# Mutating a minibinder against a carboxypeptidase-like protein

The target is the carboxypeptidase-like protein from Hoylesella shahii.

Target sequence: MLLAGLFLVIGTALADDRFSGVVTASDTGEPIVGATVKVVGTTLGTVTDLDGKFFIDAPDGAKLEISYVGMTSKTLKAAKQMNIKLEPNSKVLEEVGVMGYGNFIEYGC

Starting binder: SELEIIERITIDILIPIPDLIKEIVELIIKENPGLSKKEKLKIIKIGQKLQKEIAAKTIRKLRRARNQ

This is the structural model for those sequences.
Amino acid sequence: MLLAGLFLVIGTALADDRFSGVVTASDTGEPIVGATVKVVGTTLGTVTDLDGKFFIDAPDGAKLEISYVGMTSKTLKAAKQMNIKLEPNSKVLEEVGVMGYGNFIEYGC
Amino acid sequence: SELEIIERITIDILIPIPDLIKEIVELIIKENPGLSKKEKLKIIKIGQKLQKEIAAKTIRKLRRARNQ
């Protein structure tokens, strides 16, 4: 009895089941709408909705890549309920010239 | 079935497009180092608006394919 009940919960949570989460901007705490959530190494993916929420079907052990315009992409293991925070990509906002600017000592090594 | 094919095409085509928008926005900024910070932010915000609009269409199409 206990094993059957646990199997049902585990089967829906771990097998080819839905992973879900919310993507927010780390600097504002606001939900990110339209962020891309992709299963690494595949073409499977989804986008976040108007509340920053996403649902994606993926195998157990899959890694998800979350990306958004102006934010640094993040890759992490799929989990049942994820709270993903993306950081603003300072290179895109401030410092495209810094990449062509010889003052990249802090990054270059 | 036709429904599975349409859903797969929708996923394979519409989901990568927001990634492409991100790549294009980043490429534009990278290839134009003379852009001011204000101009870069405006380009990023335009890309974000497009990404949001495409996401809304993608979610709507995925829901329709699933409800058939």
């Amino acid at each position: 009895m206990l094993l059957a009940g646990l199997f049902l919960v585990i089967g829906t949570a771990l097998a080819d089941d839905r992973f879900s989460g919310v993507v927010t901007a780390s600097d504002t705490g606001e939900p990110i709408v339209g962020a891309t959530v992709k299963v690494v190494g595949t073409t499977l993916g989804t986008v976040t909705d108007l509340d920053g929420k996403f649902f994606i079907d993926a195998p157990d052990g899959a890694k998800l890549e979350i990306s958004y315009v102006g934010m640094t992409s993040k890759t992490l293991k799929a989990a049942k309920q994820m709270n993903i925070k993306l950081e603003p990509n300072s290179k895109v906002l401030e410092e495209v010239g810094v990449m062509g600017y010889g003052n990249f000592i802090e990054y270059g090594c | 079935s036709e429904l599975e094919i349409i859903e797969r095409i929708t996923i394979d085509i519409l989901i990568p497009i927001p990634d492409l928008i991100k790549e294009i926005v980043e490429l534009i900024i990278k290839e134009n180092p003379g852009l001011s910070k204000k101009e870069k932010l405006k380009i990023i915000k335009i890309g974000q608006k497009l990404q949001k609009e495409i996401a809304a269409k993608t979610i709507r199409k995925l829901r329709r394919a699933r409800n058939q």

All structures and binding outcomes here are computed predictions, not experimental measurements.

## Round 1

Q: Binder V25 (helix 1) rests against target V69. In helix 2, K37 forms a salt bridge with target E94, and G47 grazes target V69. Judge the V25I, K37L, G47Y variant: does predicted binding drop?

A: Yes, it drops, and the starting binder remains the working design. No reliable pose emerges, so a lost charge pair or crowding by tyrosine can only be suspected.

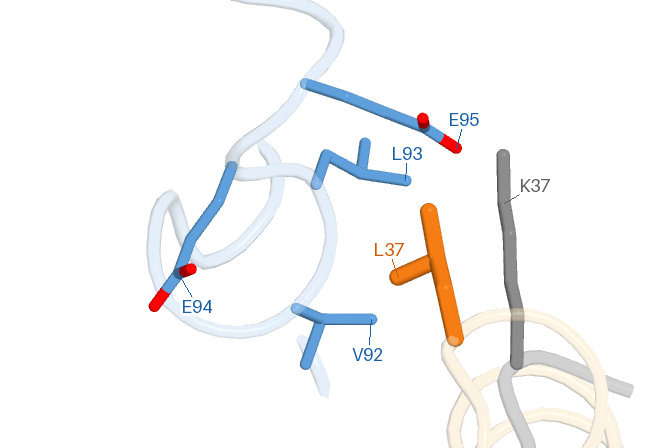
K37L beside target V92, L93, E94 and E95, with the old side chain gray, the new one orange and target residues blue. Only one of the repeated predictions is pictured each time, with dashes for its possible hydrogen bonds; some don't hold up in repeat predictions, and the text doesn't count them.

## Round 2

Q: Binder P18 (helix 1) only brushes target G34, T36 and V47. Is it correct to say that P18E outperforms the working design in predicted binding?

A: Yes, by a wide margin, and it becomes the working design. E18 lies against target T36 and Y68 and hydrogen-bonds to S67 and the V69 backbone. Binder I11, L14 and I15 gain packing, while D19 and K22 lose some contacts. Proline distorts helices, so its removal may matter more than glutamate's own bonds.

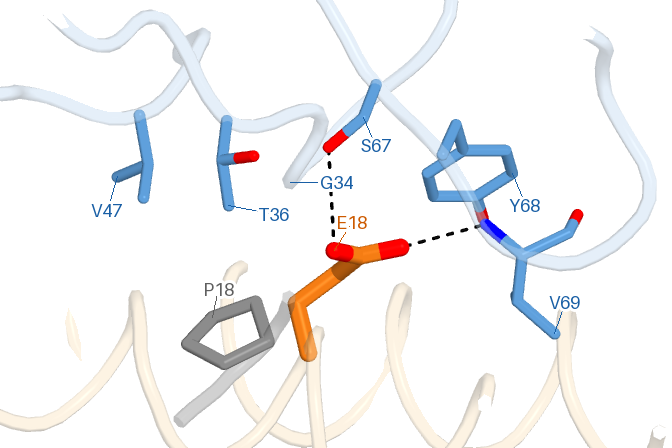
P18E with target T36, S67, Y68 and V69.

## Round 3

Q: Binder Q48 (helix 2) packs against and hydrogen-bonds with target Y68 and V69. Does Q48R weaken the modelled interaction?

A: Yes, it weakens it. Arginine keeps those contacts and bonds to the target G70 backbone too, but binder E18 and I21 lose contacts with this loop. The longer side chain probably disturbs its neighbours' fit.

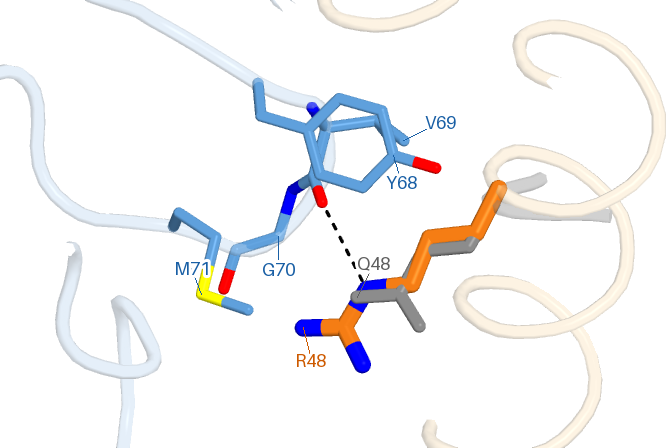
Q48R with target Y68, V69, G70 and M71.

## Round 4

Q: Binder L14 (helix 1) meets target V47. In helix 2, Q51 bonds to the target G34 backbone and touches Y68, while A55 skims target V33 and G34. Tighter or looser predicted binding after L14Q, Q51R and A55S?

A: Looser. The new residues keep similar contacts, though binder E18 leaves target T36. Polar glutamine may suit the valine less than leucine does, but no mutation is isolated.

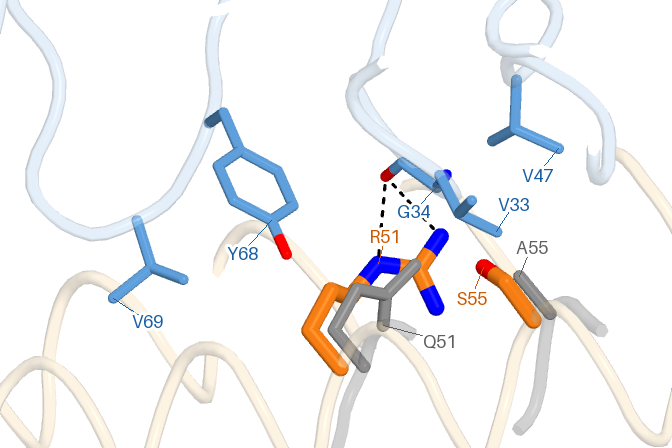
Q51R and A55S with target V33, G34 and Y68.

## Round 5

Q: In helix 1, binder R8 hydrogen-bonds to the target G45 backbone and K22 leans on target V69. K40 (helix 2) meets target L93. Judge the R8P, K22I, K40R variant: does computed binding drop?

A: Yes, it drops. P8 loses the bond, I22 spreads across target S67 to V69, and R40 makes only glancing contact. Binder E18 and I21 lose their hold on target V69. A helical proline or crowding by isoleucine could be responsible.

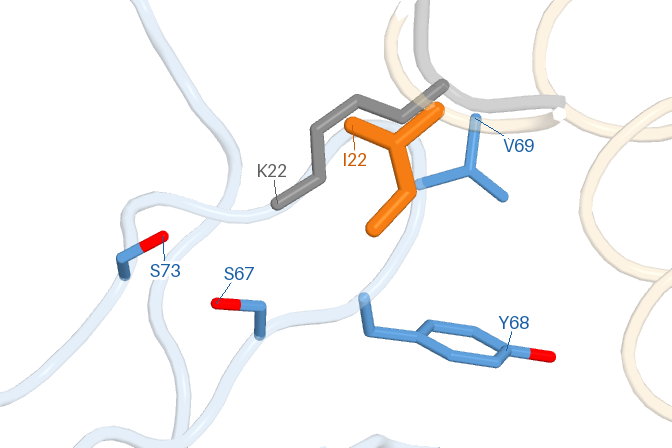
K22I with target S67, Y68 and V69.

## Round 6

Q: Binder D19 (helix 1) forms a salt bridge with target K38. Is D19I predicted to outperform the working design?

A: No, performance is on par, and the mutation is not kept. I19 hardly reaches target K38, suggesting that the salt bridge contributes little.

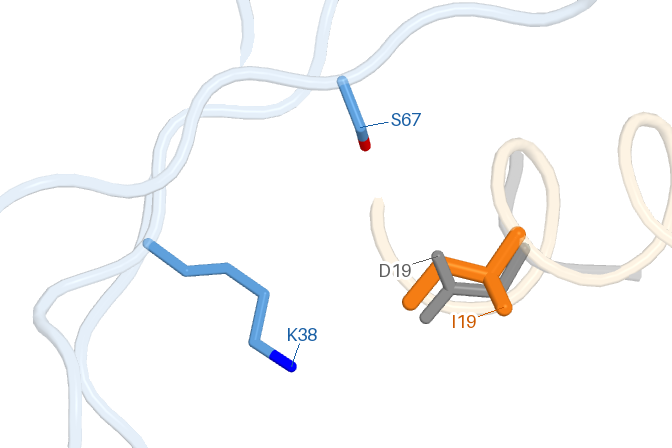
D19I with target K38 and S67.

## Round 7

Q: Binder K22 (helix 1) contacts target V69. In helix 2, K37 grazes target L93, and R63 grazes target D49 and L50. Do K22E, K37A and R63E weaken the predicted interaction?

A: No, it is essentially unaffected, and the working design stays. E22 lies against target Y68 and V69, A37 meets target V96, and E63 has no lasting contact. Binder K40 pairs with target E95. These rearrangements apparently bring no net benefit.

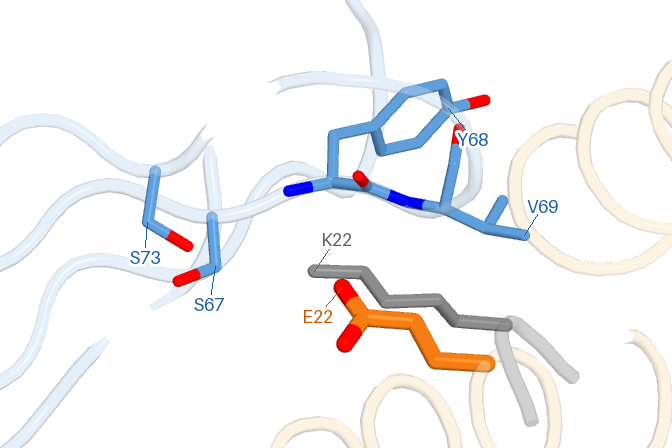
K22E with target S67, Y68 and V69.

## Round 8

Q: Binder L14 (helix 1) sits against target V47. In helix 2, A56 skims target V33 and L50, and R63 skims target D49 and L50. Tighter or looser modelled binding after L14V, A56K and R63A?

A: Looser. K56 reaches target L50, but V14 scarcely meets target V47 and A63 has no steady partner. Despite gains elsewhere, binder E18 and I21 lose contacts with target V69, so helix 1 may sit less well.

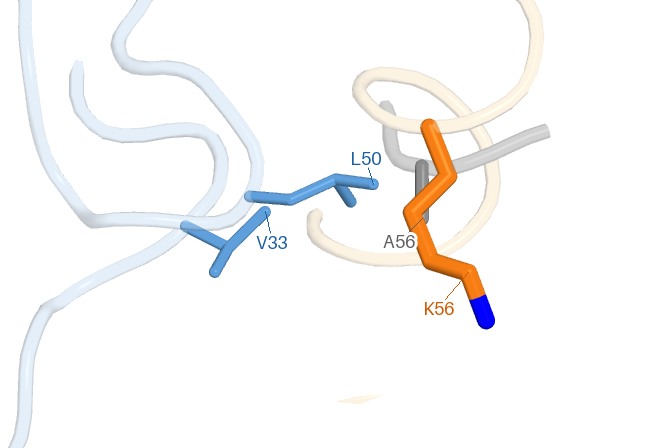
A56K with target V33 and L50.

## Round 9

Q: Binder R8 (helix 1) hydrogen-bonds to the target G45 backbone. Judge the R8F variant: does predicted binding drop?

A: Yes, it drops. Phenylalanine cannot make that bond and finds no stable contact. The cost could come from exposing a large hydrophobic ring as much as from losing the bond.

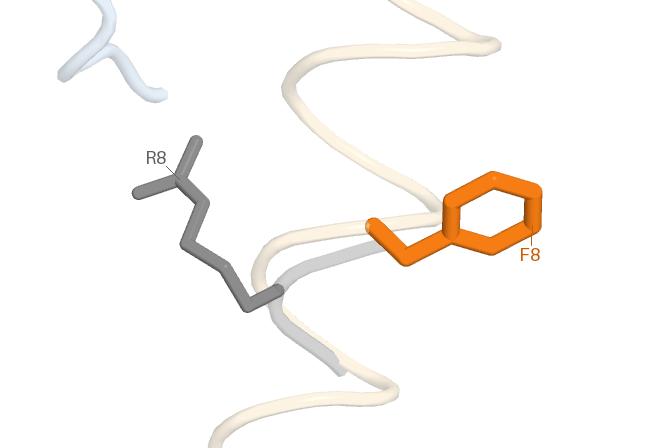
R8F, with the old binder laid onto the new pose and no target residue close enough to draw.

## Round 10

Q: In helix 1, binder L3 has no steady target contact and K22 rests on target V69. K37 (helix 2) brushes target L93. Is it correct to say that the L3F, K22E, K37A variant outperforms the working design in computed binding?

A: Yes, it does, and all three mutations carry forward. E22 still meets target V69, while F3 and A37 have no steady partners. Binder R63 gains a salt bridge with target D49, but the mutated residues' own contacts do not explain the improvement.

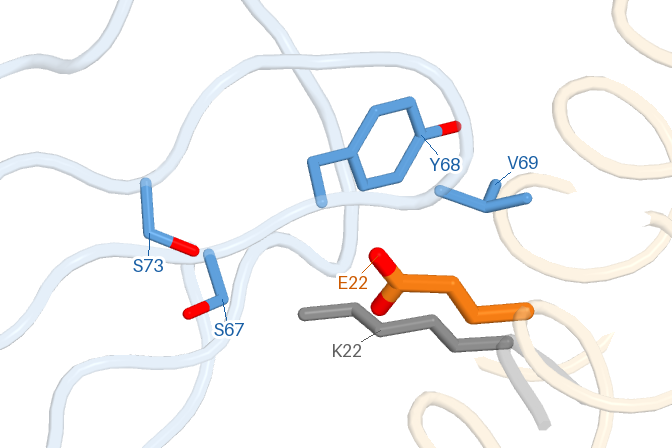
K22E with target S67, Y68, V69 and S73.

## Round 11

Q: In helix 1, binder R8 now lacks steady contact, while E18 touches target T36 and Y68 and bonds to the V69 backbone. Binder Q51 (helix 2) bonds to target G34 and touches Y68. Do R8E, E18D and Q51M weaken the modelled interaction?

A: Yes, greatly. D18 only hydrogen-bonds to target T36, M51 packs without the backbone bond, and E8 stays unengaged. Aspartate's shorter reach and methionine's lack of a donor may both contribute.

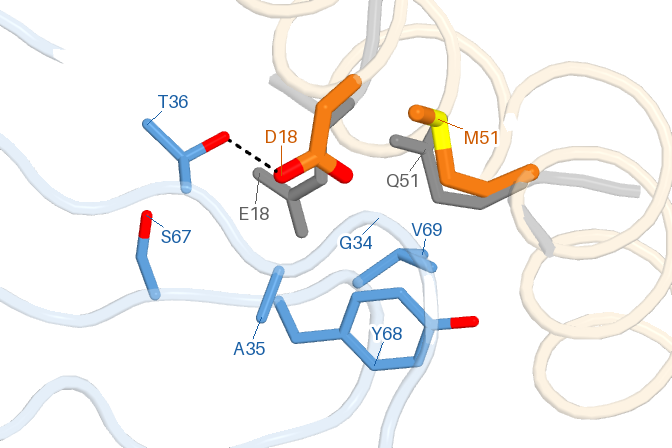
E18D and Q51M with target G34, T36, Y68 and V69.

## Round 12

Q: Binder V25 (helix 1) contacts target V69. In helix 2, A56 grazes target V33 and L50, and I59 lies against target D49. Tighter or looser predicted binding after V25I, A56K and I59N?

A: Much looser. K56 meets target L50 and N59 bonds to the target T48 backbone, but I25 nearly loses target V69. Binder I15, D19 and R60 also shed contacts, suggesting a poorer fit across both helices.

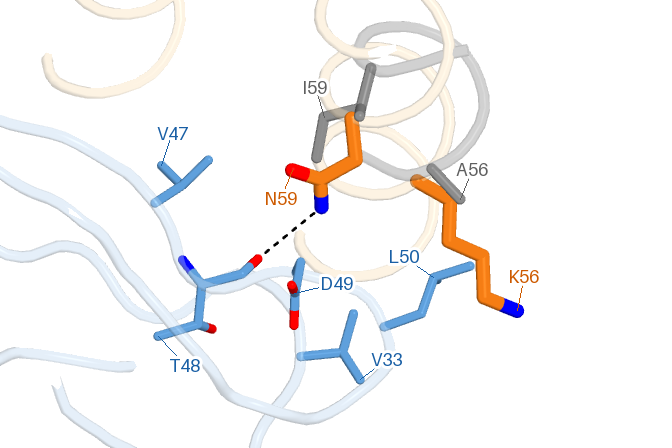
I59N and A56K with target T48, D49 and L50.

## Round 13

Q: Binder T10 (helix 1) makes no lasting target contact. Judge the T10I variant: does expected binding drop?

A: No, it holds steady, and the working design is unchanged. I10 is equally unengaged, probably because this position lies outside the interface.

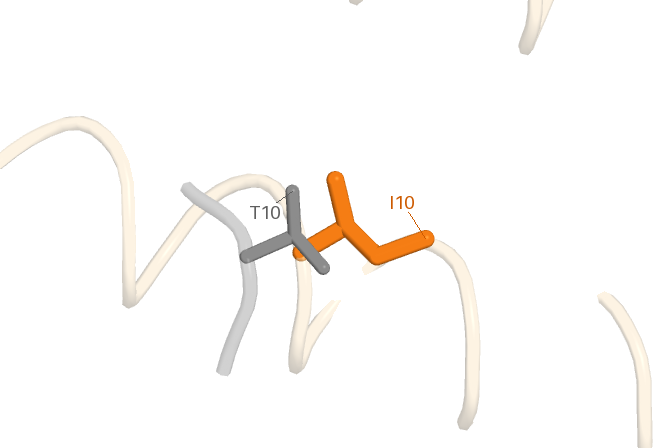
T10I, with no target residue near enough to draw.

## Round 14

Q: Binder V25 (helix 1) rests on target V69. In helix 2, K40 has no steady partner and A55 brushes target V33 and G34. Is the V25F, K40L, A55K variant predicted to outperform the working design?

A: No, it underperforms badly. The binder cannot be placed with confidence, so its contacts are unknown. Larger side chains at 25 or 55 may prevent a close approach.

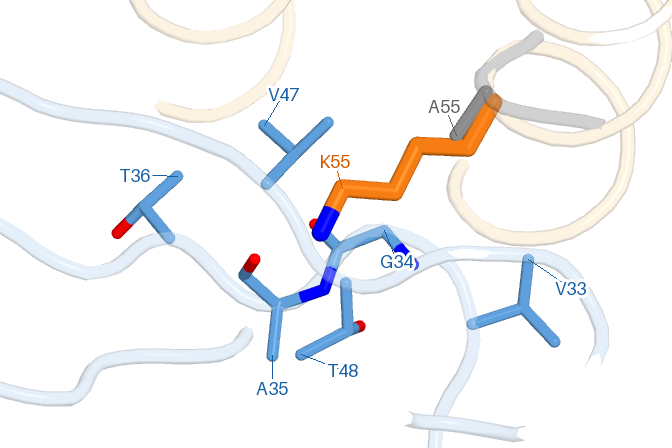
A55K, with the variant laid onto the earlier design's pose, near target V33, G34 and V47.

## Round 15

Q: Binder P16 (helix 1) and K61 (helix 2) lack steady target contacts, while R63 (helix 2) forms a salt bridge with target D49. Do P16E, K61A and R63E weaken the computed interaction?

A: No, it tightens, and this variant becomes the working design. None of the new residues holds the target, the salt bridge disappears, and binder I15 leaves target K38. Contacts do not explain the gain, though removing another proline may steady helix 1.

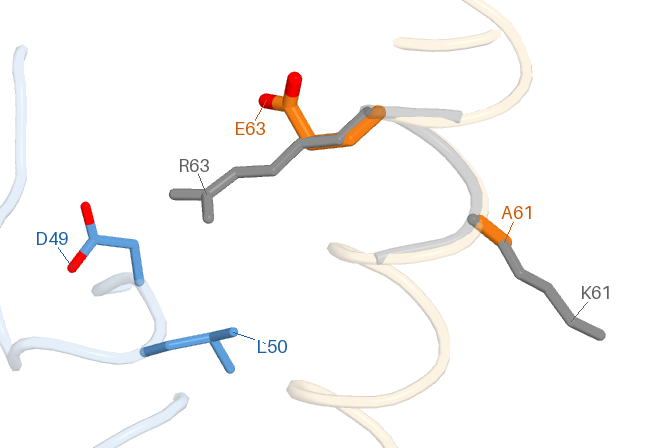
R63E and K61A with target D49 and L50.

## Round 16

Q: Binder R8 (helix 1) again bonds to the target G45 backbone. In helix 2, binder K38 has no steady partner, and Q51 bonds to target G34 and touches Y68. Tighter or looser predicted binding after R8E, K38I and Q51H?

A: Much looser. H51 keeps glutamine's contacts, I38 stays unengaged, and E8 loses the bond. Binder E18, E22 and V25 each lose packing, which suggests a less well seated helix 1.

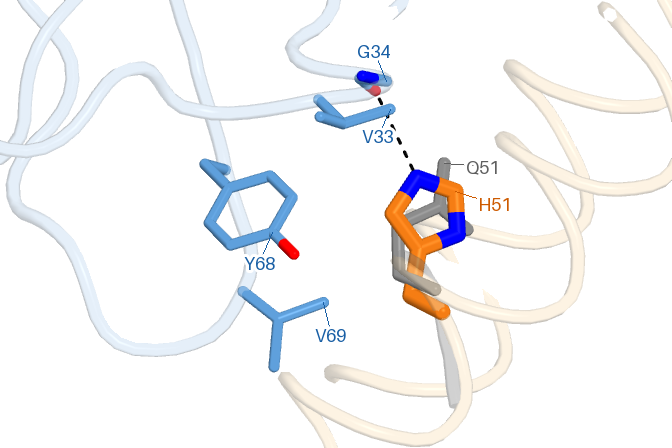
Q51H with target V33, G34, Y68 and V69.

## Round 17

Q: In helix 1, binder R8 bonds to target G45 and I29 skims target V92. A56 (helix 2) grazes target V33 and L50. Judge the R8A, I29V, A56V variant: does modelled binding drop?

A: No, it holds steady, and nothing is carried forward. A8 loses the bond, V29 remains marginal, and V56 and I59 settle against target L50. Either the bond matters little or the new hydrophobic packing offsets its loss.

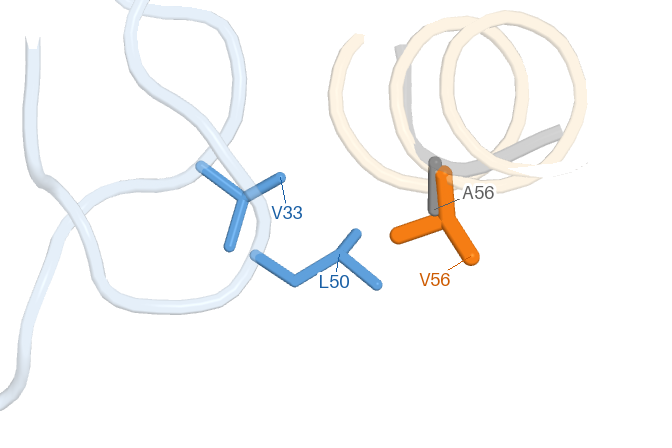
A56V with target V33 and L50.

## Round 18

Q: Binder E18 (helix 1) engages target T36, Y68 and V69. In helix 2, A37 meets target V96 and I44 meets target V92. Is it correct to say that the E18A, A37G, I44A variant outperforms the working design in predicted binding?

A: No, performance is on par, so the working design stays. All three smaller residues make only faint contact. This tolerance supports the inference that round 2 gains mainly from removing proline.

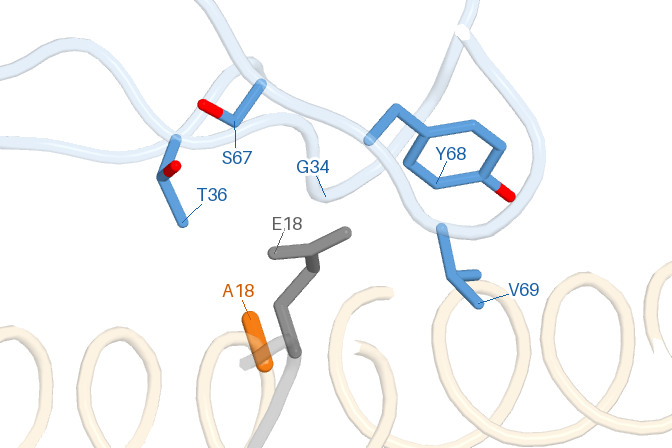
E18A with target G34, T36, Y68 and V69.

## Round 19

Q: Binder I29 (helix 1) brushes target V92. In helix 2, Q48 packs and hydrogen-bonds with target Y68 and V69, and A56 skims target V33 and L50. Do I29N, Q48A and A56M weaken the predicted interaction?

A: Yes, severely. The binder shifts, A48 retains only packing against target Y68, N29 stays peripheral, and M56 spreads over target V33, D49 and L50. Losing glutamine's bonds is a plausible cause, although methionine's bulk could also move the binder.

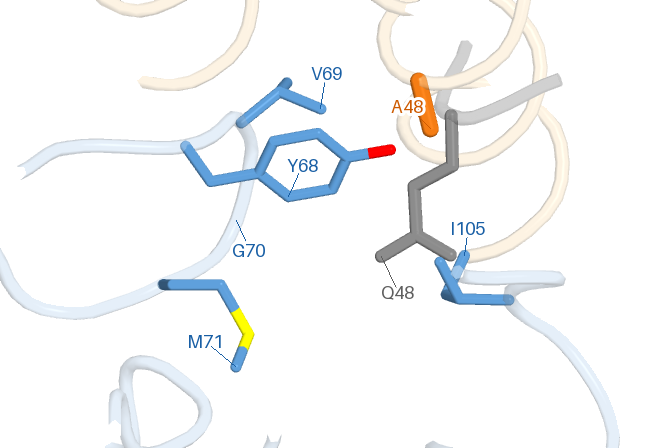
Q48A with target Y68, V69, G70 and M71.

## What this target wants from a binder

The best design comes from round 15 and is predicted to bind far better than the start. It carries L3F, P16E, P18E, K22E, K37A, K61A and R63E.

Final binder: SEFEIIERITIDILIEIEDLIEEIVELIIKENPGLSAKEKLKIIKIGQKLQKEIAAKTIRALERARNQ

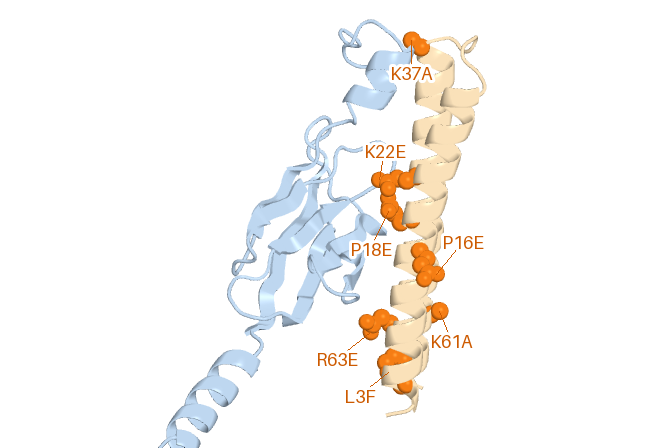
The final complex, with the target pale blue, the binder pale orange and side chains that differ from the start as orange spheres.

The predictions favor a helix 1 without prolines, most clearly at position 18, where glutamate works and alanine appears tolerated. Hydrophobic binder residues I11, L14 and I15 cover the target strands around T36, T46 and V47, while binder I21, E22 and V25 gather around target V69.

On helix 2, they favor glutamines at 48 and 51, which hydrogen-bond to the target backbone at V69 and G34 and flank target Y68. Binder K52, I59 and R60 extend the packing to target V33, D49 and L50. Salt bridges from binder positions 19 and 63 appear dispensable.

The clearest mutations to avoid are Q48R and R8F, each predicted to weaken binding alone. R8E, E18D, Q48A, replacements of L14, Q51 or I59, and larger residues at 25 or 55 also fare poorly, but only alongside other mutations, so their individual costs remain uncertain.